# Side-chain changes in a minibinder against a DUF2620 protein

The target was a DUF2620 domain-containing protein from Chloroflexota: MATIYIGGVGKADLKRLLEQRRDPTLNVVVSNDLEAGQLLKRRSDAYYIGTCHTGAGGSLGALMAFLGRQRCHTFGRQARVSVEEVQKLLAAGIRAFGVSVDQINTVVPVLVEAIQSYQPPRS

The starting design was a three-helix minibinder of 66 residues: SEFEREIRENLLLDVYEEPDLNKQVRMLERFIRIVEGQPDAYPRLARMMLRIFREELRIVRREAGQ

This is the structural model for those sequences.
Amino acid sequence: MATIYIGGVGKADLKRLLEQRRDPTLNVVVSNDLEAGQLLKRRSDAYYIGTCHTGAGGSLGALMAFLGRQRCHTFGRQARVSVEEVQKLLAAGIRAFGVSVDQINTVVPVLVEAIQSYQPPRS
Amino acid sequence: SEFEREIRENLLLDVYEEPDLNKQVRMLERFIRIVEGQPDAYPRLARMMLRIFREELRIVRREAGQ
């Protein structure tokens, strides 16, 4: 089961998109970048998708403060994203993603597929 | 700034969508406690967030009659 916290100005649309998958292995929790940042500081098995108008990183403000910029990634307004690219980000420790509201429908399905297929390194 | 505007839109809008002013106060108090309780790599951002939340808390408390 993958837990994905969601937030930001587009969170209602994002929740709708994720619930339409009807996937019982996906646990979607409405939150915000401040509270999710606190939770992700203690967990590496949860994820955050923040939404903003610009994709310029403001959707992840508190997460950057709590996790550091190296654990956060923003896709920008016109981003083209592949599952392989996201898997590289996950392997690098990225768990917080910023997505423009204009790109929720194109970027988020790729994020979810990559998250659900990600196997963290064995210790 | 753009960054400050995003903080306001992402966090304060959540507060304002709550119709109960007393709950709005409790949300802002929780946000402040979270920021105050976290050492971080961006102390200027933390100070900006605290300034924003404290000013808003003052306003909402006055509206709530506290």
């Amino acid at each position: 089961m993958a837990t994905i916290y969601i937030g930001g100005v587009g969170k209602a649309d994002l929740k709708r998109l994720l619930e339409q998958r009807r996937d019982p292995t996906l646990n979607v929790v409405v939150s915000n970048d401040l509270e999710a940042g606190q939770l992700l500081k203690r967990r590496s098995d949860a994820y955050y998708i923040g939404t903003c108008h610009t994709g310029a990183g403001g959707s992840l403000g508190a997460l950057m403060a709590f996790l550091g910029r190296q654990r956060c990634h923003t896709f920008g307004r016109q981003a083209r994203v592949s599952v392989e690219e996201v898997q590289k980000l996950l392997a690098a420790g990225i768990r917080a993603f910023g997505v423009s509201v204009d790109q929720i429908n194109t970027v988020v399905p790729v994020l979810v597929e990559a998250i659900q297929s990600y196997q963290p390194p064995r210790s | 700034s753009e960054f400050e505007r995003e903080i306001r839109e992402n966090l304060l809008l959540d507060v304002y969508e709550e119709p109960d002013l007393n709950k709005q106060v409790r949300m802002l108090e929780r946000f402040i406690r979270i920021v105050e309780g976290q050492p971080d790599a961006y102390p200027r951002l933390a100070r900006m967030m605290l300034r924003i939340f404290r000013e808003e808390l003052r306003i909402v408390r006055r509206e709530a009659g506290q």

The target site combined a nonpolar patch (Leu34, Ala62, Ala65, Phe66), a polar rim (Lys11, Glu35, Gln38, Lys41, Arg69) and a glycine-rich loop from His53 to Ser59. All structures and binding effects here came from computation, not experiment. Each variant was compared with the working design, the best sequence up to that point.

## 1. Phe3→Ile

With Phe3→Ile in place, the binder was predicted to roughly match the starting design. In binder helix 1, Phe3 had rested against target Gly61, whereas isoleucine found no steady partner. A new contact between binder Asn10 and target Ser59 may have compensated. The change was not kept.

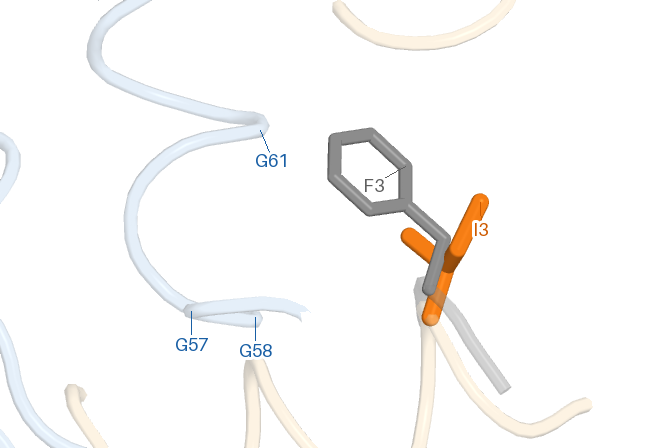
Phe3→Ile beside target Gly57, Gly58 and Gly61, with the old side chain gray, the new one orange and target residues blue. Throughout, dashed lines are the polar contacts of just the one model drawn; only those that persist from model to model count as bonds in the text.

## 2. Gln24→Glu/Phe31→Leu/Tyr42→Asp

For Gln24→Glu/Phe31→Leu/Tyr42→Asp, predicted binding was weaker than that of the working design. Binder Phe31 in helix 2 had touched target Leu34, loop residue Tyr42 had touched target Ala65, and Gln24 had lacked a steady partner. The variant could not be placed reliably on the target, so contacts could not explain the loss.

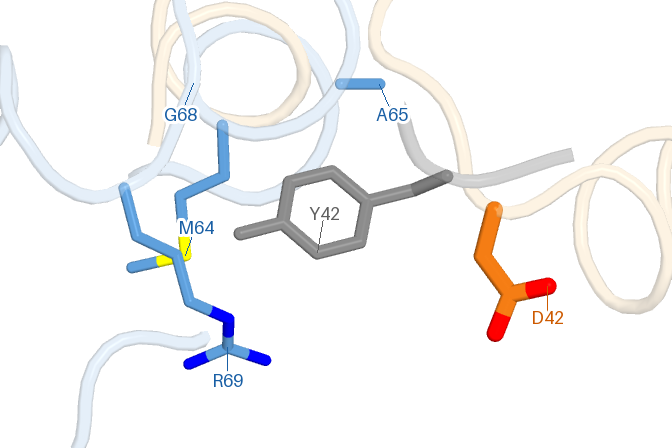
Tyr42→Asp, overlaid on the earlier design's pose, near target Ala65 and Arg69.

## 3. Tyr42→Glu

Modelling suggested that Tyr42→Glu enhanced recognition of the target. Tyrosine's packing against target Ala65 gave way to a hydrogen bond between the two backbones. Nearby, binder Asp40 gained a salt bridge to target Lys41, and binder Ala41 met target Phe66. A smaller, acidic residue probably helped the loop settle beside this positively charged rim. This became the working design.

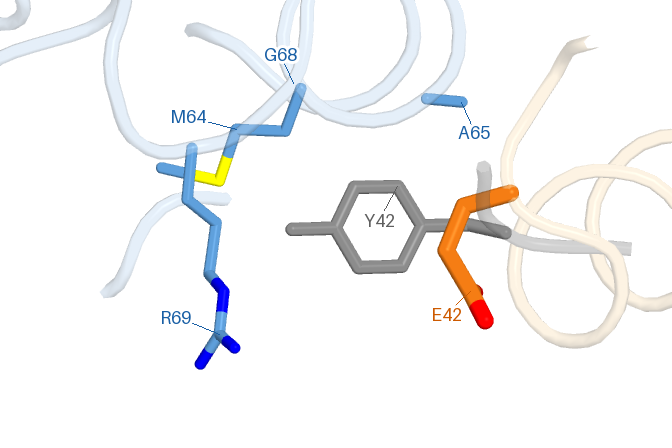
Tyr42→Glu beside target Met64, Ala65 and Arg69.

## 4. Phe3→Thr/Ile34→Asn/Phe53→Ile

The computed outcome of Phe3→Thr/Ile34→Asn/Phe53→Ile was a loss of binding. In helix 2, binder Ile34 had spanned target Leu34, Glu35, Gln38 and Phe66, but polar asparagine retained only Gln38. Binder Thr3 merely grazed target Gly58, and position 53 in helix 3 lost target Leu34. Reduced nonpolar packing was a likely cause, though no change was isolated.

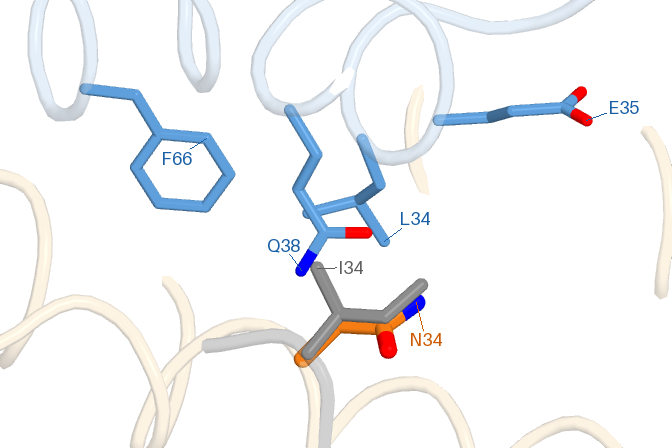
Ile34→Asn with target Leu34, Glu35, Gln38 and Phe66.

## 5. Ala41→Ile

What Ala41→Ile produced was weaker predicted binding. Like alanine, isoleucine touched target Phe66, but the surrounding loop lost its hydrogen bonds from binder Gln38 to target Lys41 and from binder Glu42 to target Ala65. The bulkier side chain apparently kept the loop from seating closely.

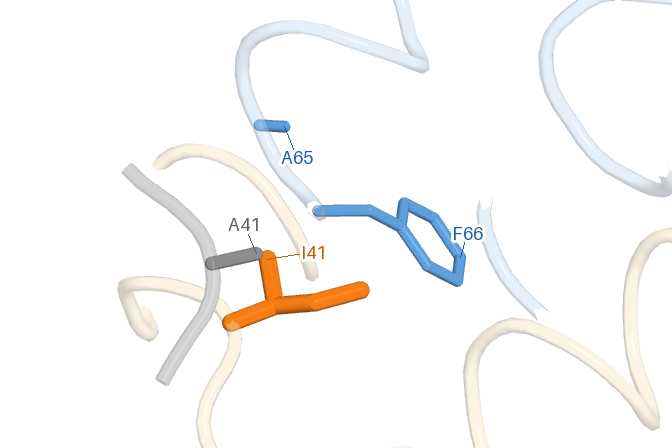
Ala41→Ile beside target Ala65 and Phe66.

## 6. Glu2→Ile/Phe3→Met/Ala41→Phe

Set against the working design, Glu2→Ile/Phe3→Met/Ala41→Phe underperformed in the prediction. Binder Phe41 reached beyond target Phe66 to Leu34, Ala62 and Ala65, yet the backbone bond from binder Glu42 disappeared again. Binder positions 2 and 3 also lost touch with the target. Either loss could have outweighed the added aromatic packing.

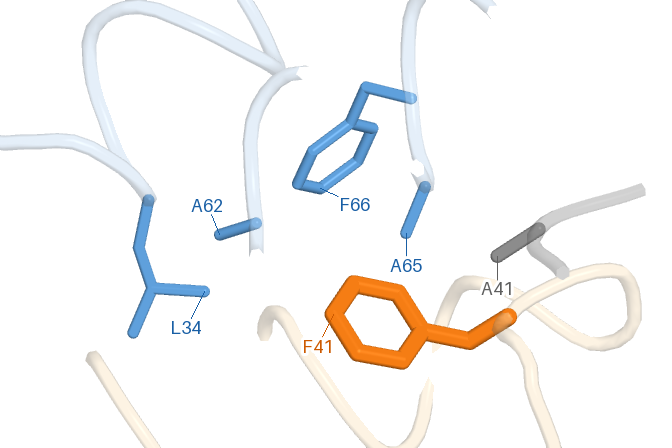
Ala41→Phe among target Leu34, Ala62, Ala65 and Phe66.

## 7. Glu2→Phe/Ile34→Lys

With Glu2→Phe/Ile34→Lys in place, the binder was predicted to underperform the working design. Binder Phe2 lay against target Ala56 and Gly57, on a loop that glutamate had only brushed. Binder Lys34 formed a salt bridge with target Glu35 and a hydrogen bond with target Gln38, but gave up Phe66. Those polar gains may not have repaid the cost of stripping water from a charge.

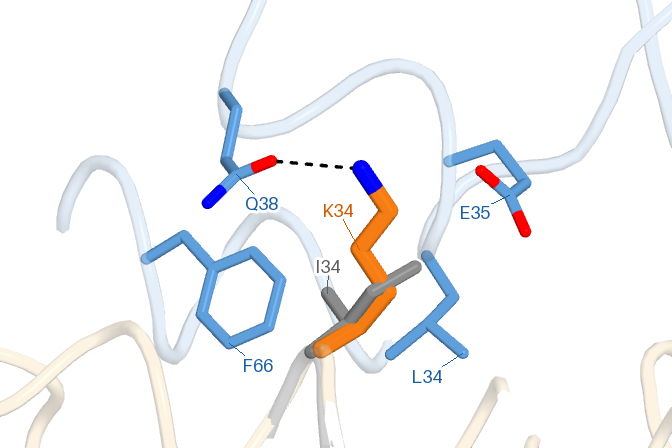
Ile34→Lys with target Leu34, Glu35, Gln38 and Phe66.

## 8. Ile34→Met/Glu42→Asp

For Ile34→Met/Glu42→Asp, computed binding was far stronger than that of the working design. Binder Met34 kept target Leu34, Glu35 and Gln38 while releasing Phe66, and Asp42 preserved the backbone bond to target Ala65. In helix 1, binder Glu6 gained a hydrogen bond to target Thr54, and binder Ile7 met target Gly58. Flexible, unbranched methionine may have let the binder settle differently. Both changes were carried forward.

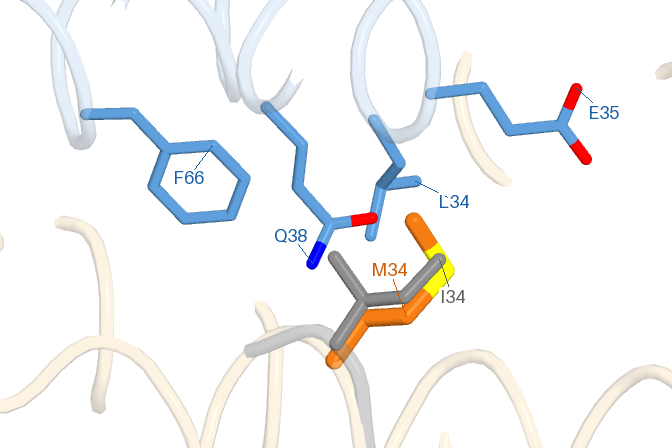
Ile34→Met with target Leu34, Glu35, Gln38 and Phe66.

## 9. Asp14→Leu/Arg30→Asn

Modelling suggested that Asp14→Leu/Arg30→Asn severely hindered recognition. Binder Asp14 in helix 1 had formed a salt bridge with target Lys11 and a hydrogen bond with target Asn32, whereas leucine merely touched Asn32. In helix 2, shorter, neutral Asn30 lost arginine's bridge to target Glu35. Charge pairing probably mattered, though the two contributions were not separated.

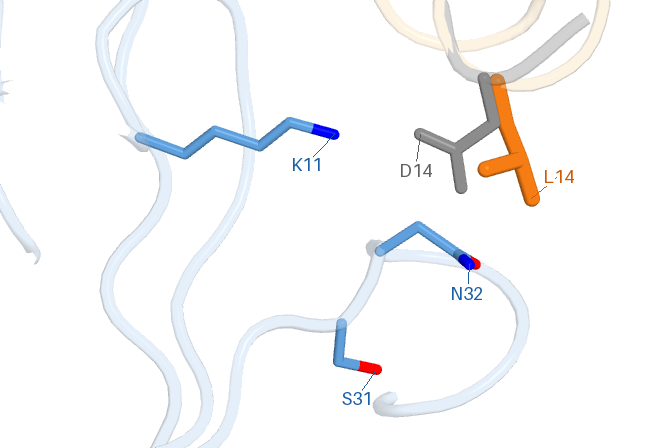
Asp14→Leu near target Lys11, Ser31 and Asn32.

## 10. Met34→Ile

The predicted outcome of Met34→Ile was a large loss of binding. Isoleucine regained target Phe66, but binder Glu6 lost target Thr54 and binder Ile7 lost target Gly58. This lone reversal pointed to methionine as the main source of the gain in variant 8, perhaps through the seating of helix 1.

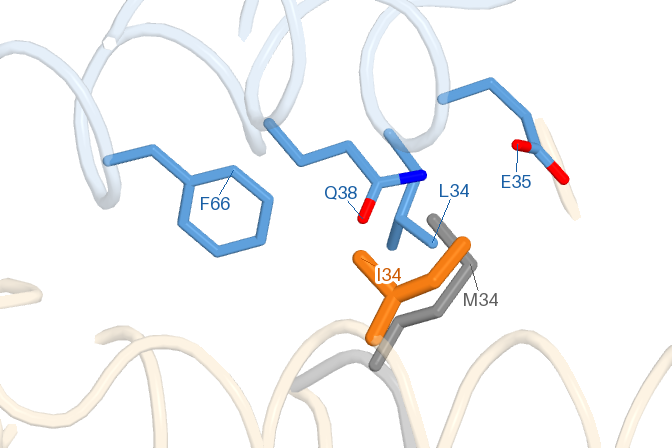
Met34→Ile with target Leu34, Glu35, Gln38 and Phe66.

## 11. Ile7→Met/Met34→Ile/Phe53→Leu

What Ile7→Met/Met34→Ile/Phe53→Leu produced was tighter predicted binding. Binder Met7 stayed on target Gly58, Ile34 recovered target Phe66, and Leu53 let go of target Leu34. Binder Glu6 added hydrogen bonds to the backbone of target Gly57 and Gly58, which glycine leaves accessible. Since Met34→Ile alone had been costly, the benefit presumably came from Met7, Leu53 or both. All three changes entered the working design.

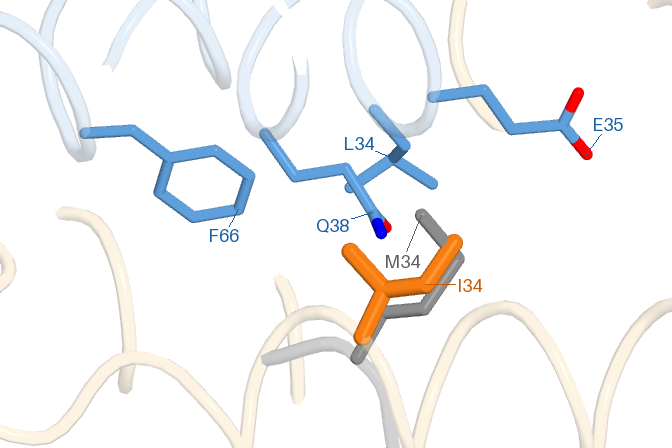
Met34→Ile in this variant, beside target Leu34, Glu35, Gln38 and Phe66.

## 12. Ala41→Trp

Set against the working design, Ala41→Trp fell far behind in predicted binding. Tryptophan spread from target Phe66 onto Leu34, Ala62 and Ala65, but binder Asp40 lost its salt bridge to target Lys41, and binder Ile34 lost target Glu35. Once more, bulk here seemed to disturb neighboring interactions.

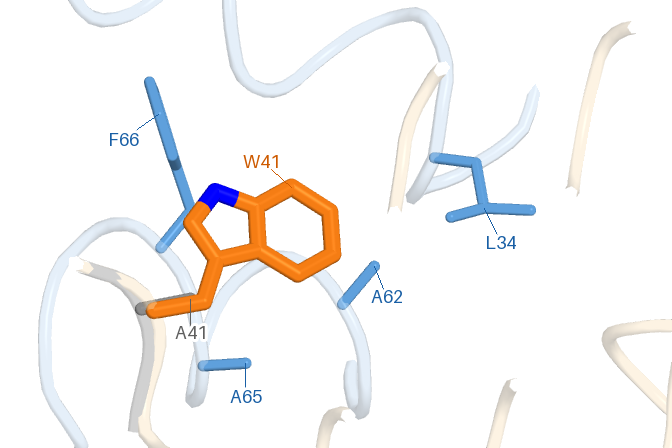
Ala41→Trp among target Leu34, Ala62, Ala65 and Phe66.

## 13. Asp42→Phe/Met49→Tyr

With Asp42→Phe/Met49→Tyr in place, the binder was predicted to perform far below the working design. Binder Phe42 traded the backbone bond with target Ala65 for packing against Met64 and Ala65. In helix 3, Met49 had touched target Ala62; tyrosine also hydrogen-bonded to that residue's backbone and reached target Leu34 and Gly61. Either ring may have crowded this closely fitting surface.

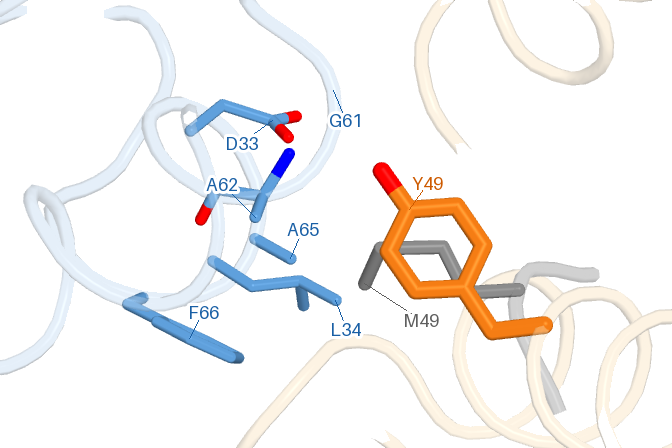
Met49→Tyr near target Leu34, Gly61 and Ala62.

## 14. Phe3→Tyr/Asn10→Gln/Asp14→Tyr

For Phe3→Tyr/Asn10→Gln/Asp14→Tyr, modelled binding was far weaker than that of the working design. Along helix 1, the new side chains hydrogen-bonded to the target backbone at Gly61, Gly58 and Gly8, respectively. However, binder position 10 lost its hydrogen bond to target Asp33, and position 14 lost its salt bridge to target Lys11 and hydrogen bond to Asn32. The new bonds were apparently poor substitutes.

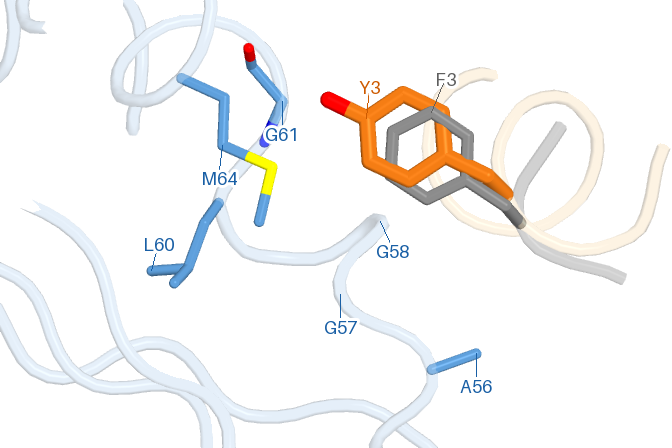
Phe3→Tyr beside target Gly57, Gly58, Gly61 and Met64.

## 15. Asn10→Leu/Val35→Met/Gln38→Ala

Modelling suggested that Asn10→Leu/Val35→Met/Gln38→Ala hindered recognition. Binder Leu10 lay against target Gly8, Val9 and Ser59 but could not hydrogen-bond to Asp33. Binder Met35 met target Leu34 more fully than valine had, while Ala38 in the binder loop gave up target Lys41 and Phe66. Extra packing seemingly failed to replace the lost hydrogen bonds.

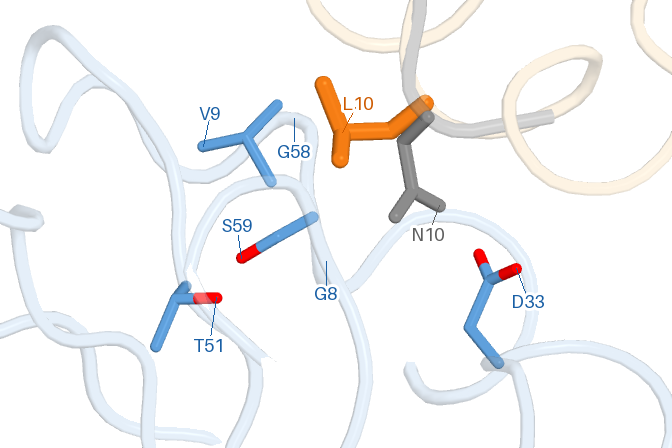
Asn10→Leu near target Gly8, Val9, Asp33 and Ser59.

## 16. Gln38→His/Leu45→Phe

The computed outcome of Gln38→His/Leu45→Phe was a loss of binding. Binder His38 touched target Gln38 and Phe66 but lacked glutamine's hydrogen bond to target Lys41. In helix 3, Phe45 kept leucine's contacts with target Met64 and Ala65 and added Arg69. The missing bond, shared with variant 15, was a plausible cause, as was the larger side chain at 45.

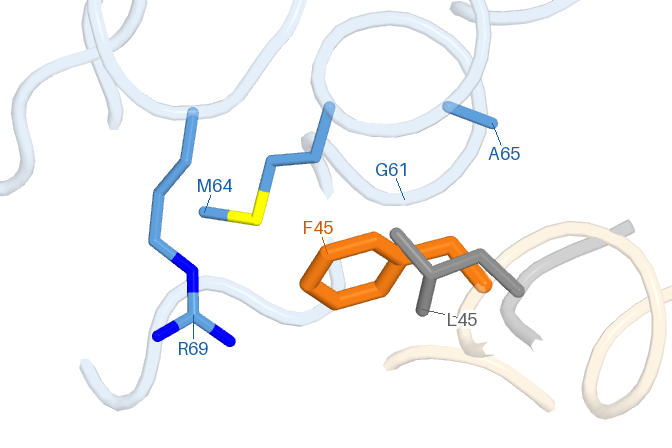
Leu45→Phe beside target Met64, Ala65 and Arg69.

## 17. Glu9→His/Ile34→Ala/Ala41→Gly

What Glu9→His/Ile34→Ala/Ala41→Gly produced was much weaker predicted binding. Binder His9 lost glutamate's hydrogen bond to target His53, and Ala34 only skimmed target Gln38 and Phe66. Binder Gly41 exchanged contact with target Phe66 for a backbone bond to Ala65. Lost packing probably outweighed a new salt bridge from binder Asp42 to target Arg69.

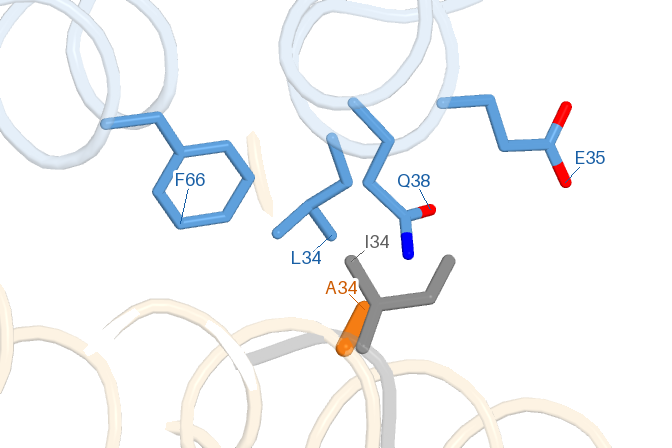
Ile34→Ala with target Leu34, Glu35, Gln38 and Phe66.

## 18. Ile34→His

Set against the working design, Ile34→His underperformed in the prediction. Histidine retained target Leu34, Glu35 and Gln38, adding a hydrogen bond to the last, but lost Phe66. Methionine had also lacked that contact and fared well, so histidine's polarity or rigid shape was the likelier problem.

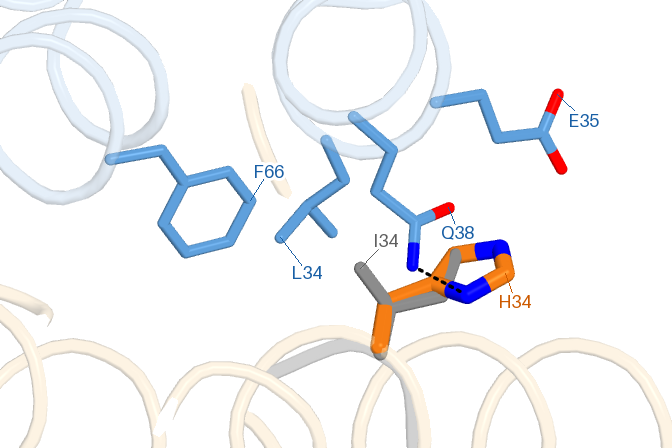
Ile34→His with target Leu34, Glu35, Gln38 and Phe66.

## 19. Glu9→Tyr

With Glu9→Tyr in place, the binder was predicted to perform about as well as the working design. Tyrosine maintained this helix 1 position's contact with target Val9 but dropped the hydrogen bond to target His53, suggesting that the bond was dispensable. The change was not kept.

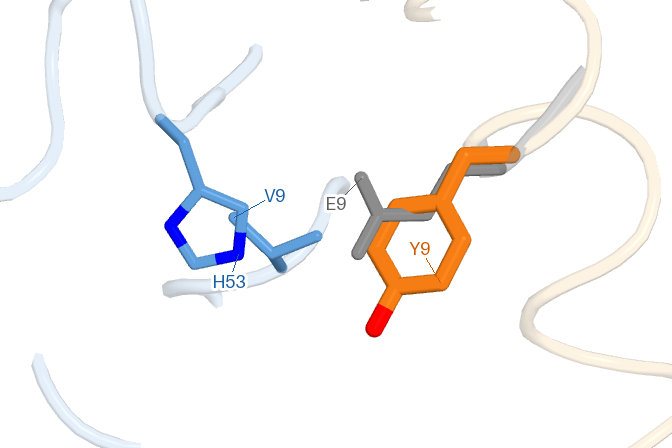
Glu9→Tyr beside target Val9 and His53.

## What the target wanted from a binder

The best design overall was variant 11: SEFEREMRENLLLDVYEEPDLNKQVRMLERFIRIVEGQPDADPRLARMMLRILREELRIVRREAGQ

It differed from the start by Ile7→Met/Tyr42→Asp/Phe53→Leu and was predicted to bind far better.

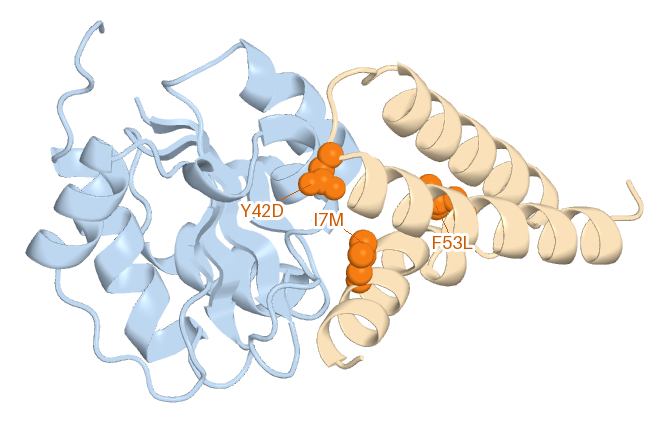
The final complex, with the target pale blue, the binder pale orange and side chains that differ from the start as orange spheres.

The predictions favored a sizeable nonpolar side chain at binder position 34, over target Leu34. Methionine beat isoleucine in a direct comparison, although isoleucine served well alongside Met7 and Leu53. In the following binder loop, they favored small Ala41 against target Phe66 and an acidic residue at 42, its backbone bonded to target Ala65. Binder Leu45 and Met49 supplied nonpolar packing against the same target helix.

Around that center, the favored design paired binder Asp14, Arg30 and Asp40 with the opposite charges of target Lys11, Glu35 and Lys41. Binder Glu6 hydrogen-bonded to the target's glycine-rich loop, and the amides of binder Asn10 and Gln38 to target Asp33 and Lys41, though none of these residues was changed alone. Binder positions 3 and 9 each tolerated a substitution.

The predictions disfavored bulk at binder position 41 and histidine at 34. They also went against combinations that put other polar residues or alanine at 34, placed rings at 42 and 49, or traded polar partnerships on the rim for more packing.